User: How can a binder cover a site that mixes exposed aromatic rings with both acidic and basic side chains? The target is a thioredoxin domain-containing protein from Pseudomonadota.

Target: MQFGSLHQTAPNLRVQNWIDANGTPLDTPLKLSDLGEGYKIIYNFQHWCPGCHSRGFPTLRILHNALKDKGFGFAVIQTVFEDEDVNTFDKLRVNQEEYGLKIPFGHDVRLEGEDYPTFMQDYRTAGTPWFTVIDPDGKVVFADFRLDAKRFIEALGAEDVKLETA

Starting 80-residue minibinder: MREKIRELLKVLRELSRIMMKRFKERGDKKAYDWADYYYRRYDRLAKKLEKGKATEEDLERFLAGDGREEFEKLLKKALQ

Reply: It has to bury nonpolar surface while accommodating the charges nearby. The structures and binding effects here are computed, so experiments might show something different.

User: Up, down or flat: how does the binder swap Arg40Asn affect binding?

Reply: Down, sharply, in the prediction. On helix 2, Arg40 rests against target Trp48 and forms a salt bridge with target Asp83. Neutral Asn keeps only the ring contact, suggesting that the charge pair matters.

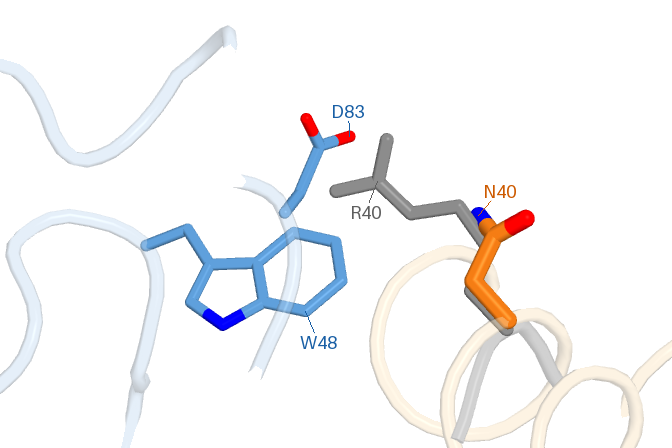
Arg40Asn beside target Trp48 and Asp83, with the old side chain gray, the new orange and target residues blue. Dashes in these pictures mark polar contacts in a single prediction; the text counts only contacts that most of the models share.

User: If built, would Glu57Lys/Glu60Asp beat the baseline, our best design so far?

Reply: Probably not; it is predicted to fall far short. Both helix 3 positions keep their target partners, Tyr116 for 57 and Met1 and Phe3 for 60, so the contacts leave the loss unexplained.

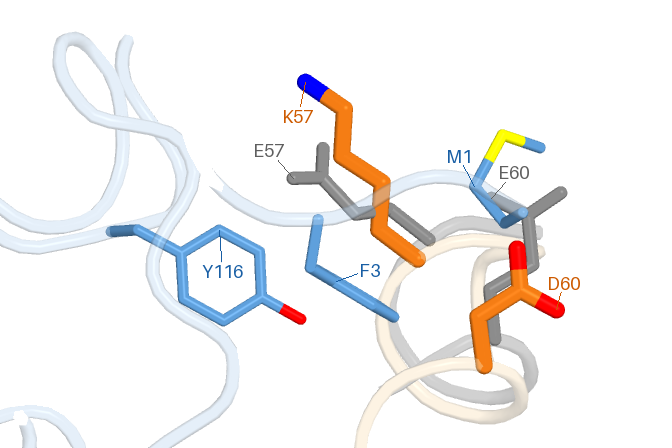
Glu57Lys/Glu60Asp with target Met1, Phe3 and Tyr116.

User: Does Arg40Trp/Glu70Trp outperform the baseline?

Reply: No, it is expected to underperform badly. Tryptophans cannot replace the salt bridges from Arg40 to target Asp83 and from Glu70, on helix 4, to target Arg146. The mutant cannot be placed reliably, so its contacts are unknown.

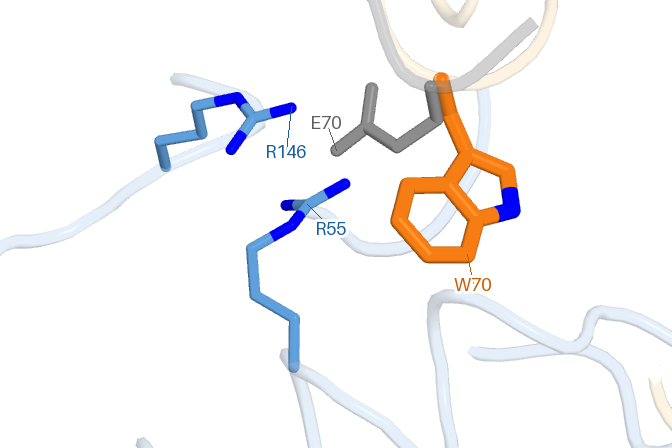
Glu70Trp, overlaid on the baseline pose, near target Arg55 and Arg146.

User: Is it true that Asp66Arg would leave binding unaffected?

Reply: No, predicted binding drops. This loop aspartate pairs with target Arg55 and Arg146. Arginine still touches target Phe145 and finds target Asp144, but that apparently cannot repay losing both basic partners.

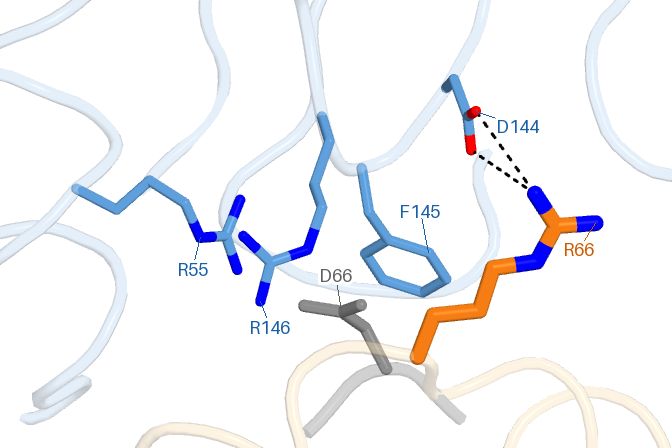
Asp66Arg among target Arg55, Asp144, Phe145 and Arg146.

User: Does Trp34Phe/Arg44Leu hurt binding?

Reply: Yes, modelled binding suffers greatly. On helix 2, Phe34 preserves the contact with target Pro50, while Leu44 gives up the bridge to target Asp83. Binder Tyr38 and Glu70 newly touch target Pro50 and Gly51, respectively. The lost charge is a plausible cause, though either swap could contribute.

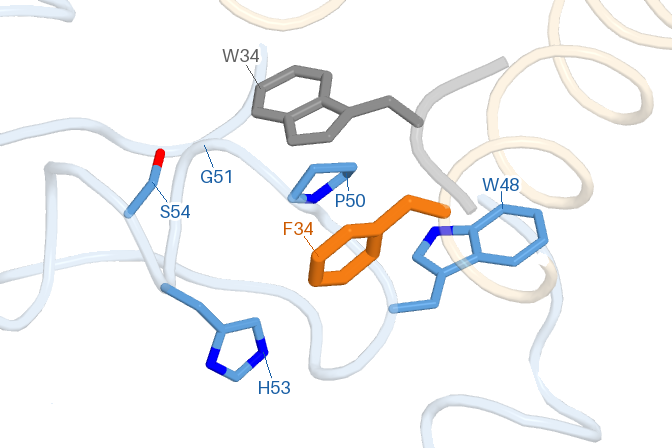
Trp34Phe near target Trp48, Pro50 and Gly51.

User: Is Arg61Phe likely to reinforce the interaction?

Reply: No, it is predicted to undermine it severely. From helix 3, Arg61 lies against target Phe3, Tyr116, Met120 and Ala126 and hydrogen-bonds to the target's Thr125 backbone. The mutant's placement is uncertain, but a rigid ring probably cannot mimic that flexible stem and polar tip.

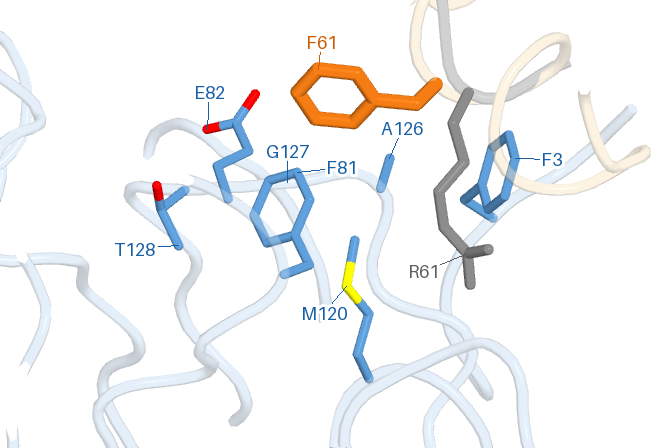
Arg61Phe, superimposed on the baseline pose, near target Phe3, Met120 and Ala126.

User: Does Arg41Asn/Arg44Ala send binding up or down, or leave it flat?

Reply: Far down, as computed. The swaps remove helix 2 charges that pair with target Glu82 and Asp83, respectively. No dependable bound structure emerges, but this acidic patch seems to need positive partners.

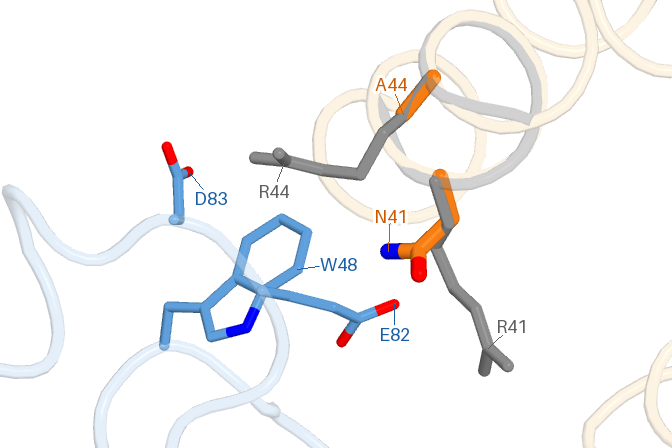
Arg41Asn/Arg44Ala, laid over the baseline pose, with target Trp48, Glu82 and Asp83.

User: Would a Glu60Asp/Gly65Ala mutant beat the baseline?

Reply: Most likely, yes; predicted binding improves, and this becomes the baseline. The shorter Asp60 still touches target Met1 and Phe3 and adds a hydrogen bond to the Met1 backbone. Ala65, like glycine, only grazes target Phe145, but may stiffen its loop. Neither swap can be credited alone.

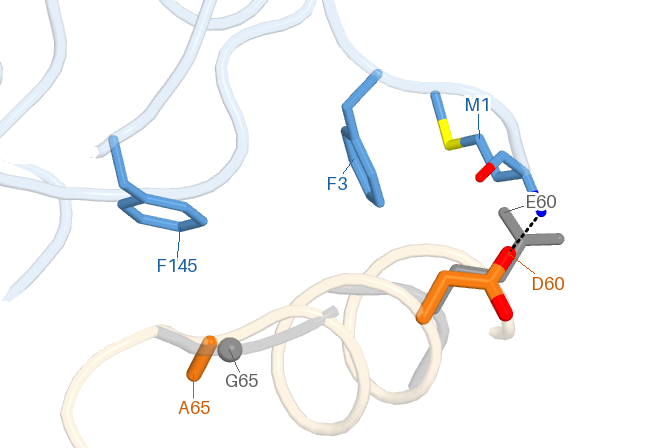
Glu60Asp/Gly65Ala with target Met1, Phe3 and Phe145.

User: Does Glu70Asp outperform that baseline?

Reply: No, they are predicted to perform alike, so Glu70 stays. The salt bridge moves from target Arg146 to target Arg55, suggesting that either arginine can satisfy an acid here.

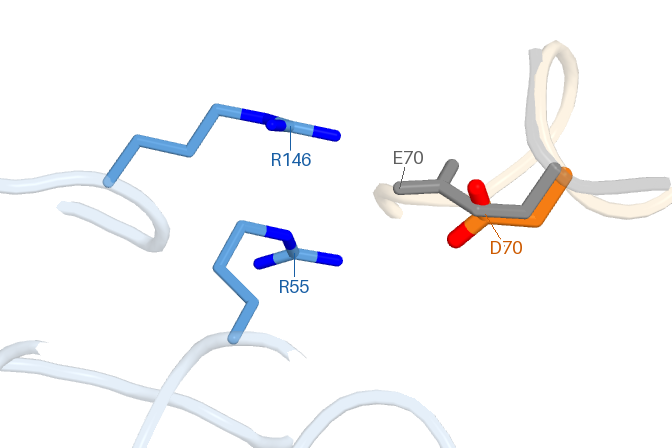
Glu70Asp with target Arg55 and Arg146.

User: Would Glu57His leave binding unaffected?

Reply: No, computed binding falls steeply. Glu57 touches target Met1 and Tyr116, whereas histidine retains only Tyr116. Binder Thr55 gains a hydrogen bond to that tyrosine, but binder Arg40 loses its bridge to target Asp83. Together with the earlier lysine mutant, this hints that position 57 prefers an acid.

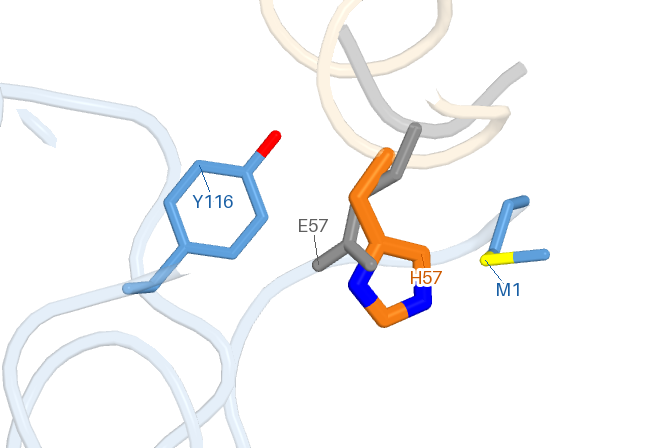
Glu57His beside target Met1 and Tyr116.

User: Does Asp36Leu/Ala64Arg hurt binding?

Reply: No, it is predicted to help, and both swaps join the baseline. On helix 2, Leu36 meets target Trp48, where aspartate had no stable contact. On helix 3, Arg64 keeps alanine's contact with target Phe3, reaches target Ala126 and Phe145, and pairs with target Asp144. Both the added nonpolar burial and the salt bridge may contribute.

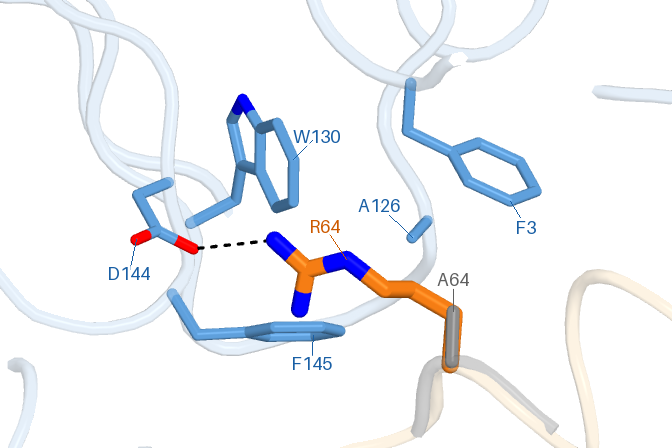
Ala64Arg among target Phe3, Ala126, Asp144 and Phe145.

User: Is the interaction likely to be strengthened by Glu70Arg?

Reply: No, it is expected to weaken greatly. Glu70 now sits against target Gly51 and pairs with target Arg55. The mutant has no trustworthy pose, but repulsion from the target's arginines would fit aspartate being tolerated here.

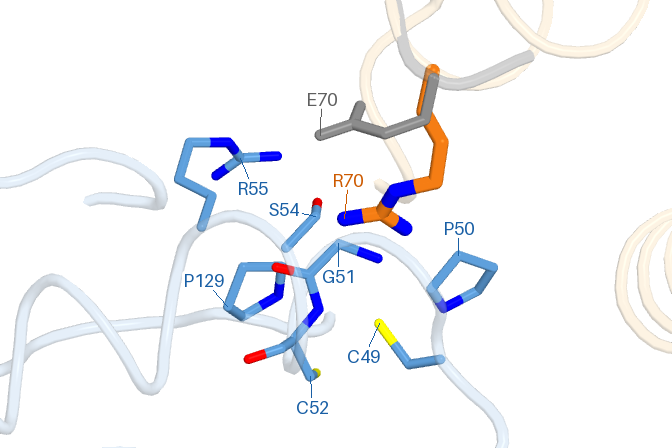
Glu70Arg, overlaid on the baseline pose, near target Gly51, Ser54 and Arg55.

User: Up, down or flat for Asp33Asn/Glu69Ser?

Reply: Down, by prediction. Asn33 on helix 2 loses a backbone hydrogen bond with target Trp48, and Ser69 on helix 4 scarcely reaches target Arg146, the glutamate's salt-bridge partner. Either loss could be responsible.

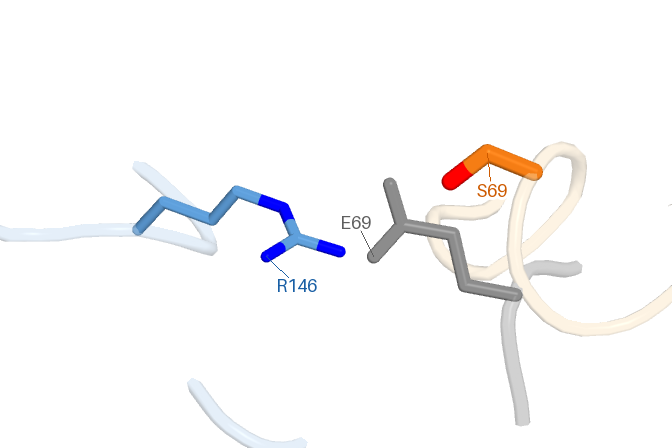
Glu69Ser beside target Arg146.

User: Assuming Arg44His were built, would it beat the baseline?

Reply: Probably not; modelled binding is far weaker. Arg44 bridges target Glu82 and Asp83, while the shorter, mostly neutral histidine holds neither. Binder Asp66 gains contact with target Arg146, apparently too little to offset the lost reach and charge.

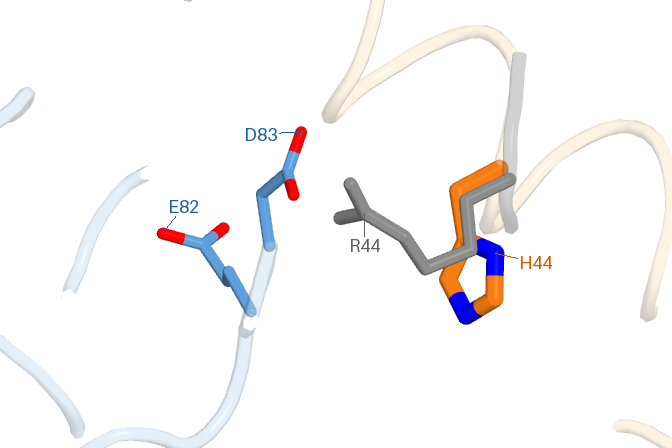
Arg44His with target Glu82 and Asp83.

User: Does Tyr37Leu outperform the baseline?

Reply: No, it is predicted to underperform by a wide margin. This helix 2 tyrosine spans target Trp48, Cys49 and Pro50, but leucine reaches only Trp48. Binder Trp34 picks up target Cys49, while binder Arg40 slips off target Trp48. A broad ring seems to cover this surface better than a branched chain.

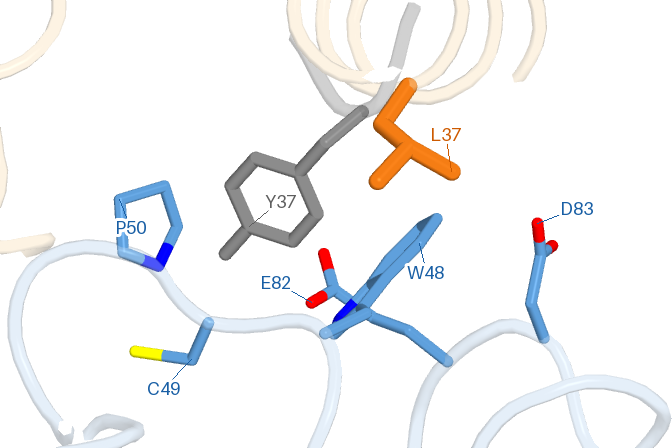
Tyr37Leu beside target Trp48, Cys49 and Pro50.

User: Is it true that Trp34Phe/Tyr38His would make no difference?

Reply: No, computed binding drops. Both original helix 2 rings lean on target Pro50. Phe34 still does, but His38 loses steady contact. Thinner coverage of the proline may explain it, although Phe34 could share the blame, since both mutants carrying it fare worse.

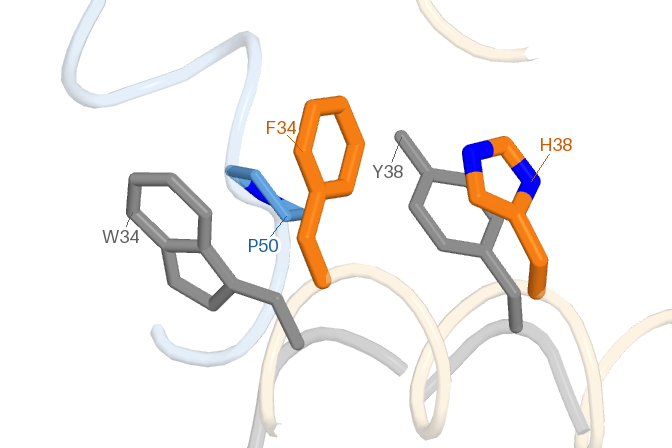
Trp34Phe/Tyr38His with target Pro50.

User: Does Arg41Lys hurt binding?

Reply: No, it helps in the prediction and is kept. Lysine preserves the salt bridge to target Glu82, and binder Tyr37 gains a hydrogen bond to the same acid. Perhaps the smaller charged tip leaves room for the tyrosine's hydroxyl.

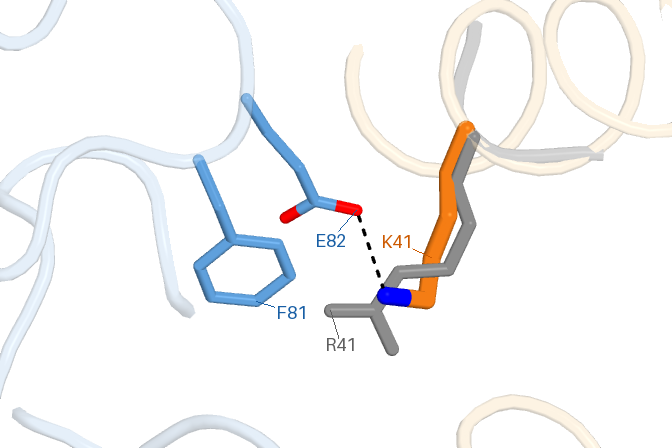
Arg41Lys beside target Phe81 and Glu82.

User: Which design comes out best overall?

Reply: The one carrying Asp36Leu/Arg41Lys/Glu60Asp/Ala64Arg/Gly65Ala. It is predicted to bind far better than the start, with a confidently modelled interface.

Its sequence: MREKIRELLKVLRELSRIMMKRFKERGDKKAYDWALYYYRKYDRLAKKLEKGKATEEDLDRFLRADGREEFEKLLKKALQ

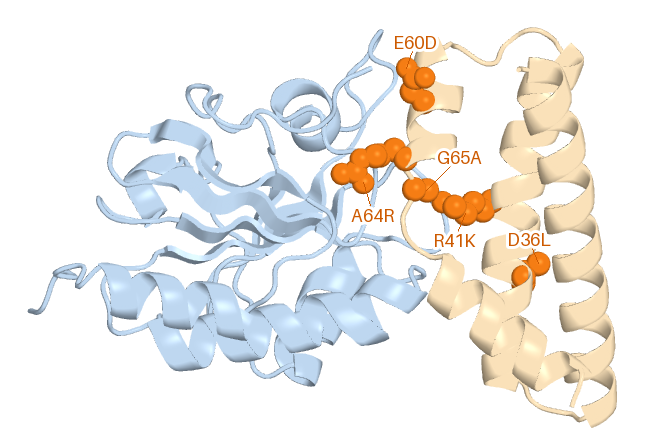
The whole complex, with the target pale blue, the binder pale orange and side chains that differ from the start as orange spheres.

User: What does this target want from a binder?

Reply: The predictions favor nonpolar cover flanked by matched charges. Over the target's Trp48 to Pro50 stretch, that means an aromatic ring at binder position 37, supported by Trp34, Tyr38 and Leu36. Facing target Glu82, Asp83 and Asp85, it means long, positive side chains: Arg40, Lys41 and Arg44.

On helix 3, they favor Arg61 and Arg64, which lie against the surface around target Phe3 while making polar contacts, plus Glu57 and Asp60 beside target Met1. The evidence for Leu36, Asp60, Arg64 and Ala65 comes only from paired swaps. Opposite target Arg55 and Arg146, they favor acids at binder positions 66, 70 and probably 69.

They argue against neutralizing or reversing these charges, replacing Tyr37 with a smaller aliphatic residue, or putting rings where a flexible, charged side chain reaches its partner.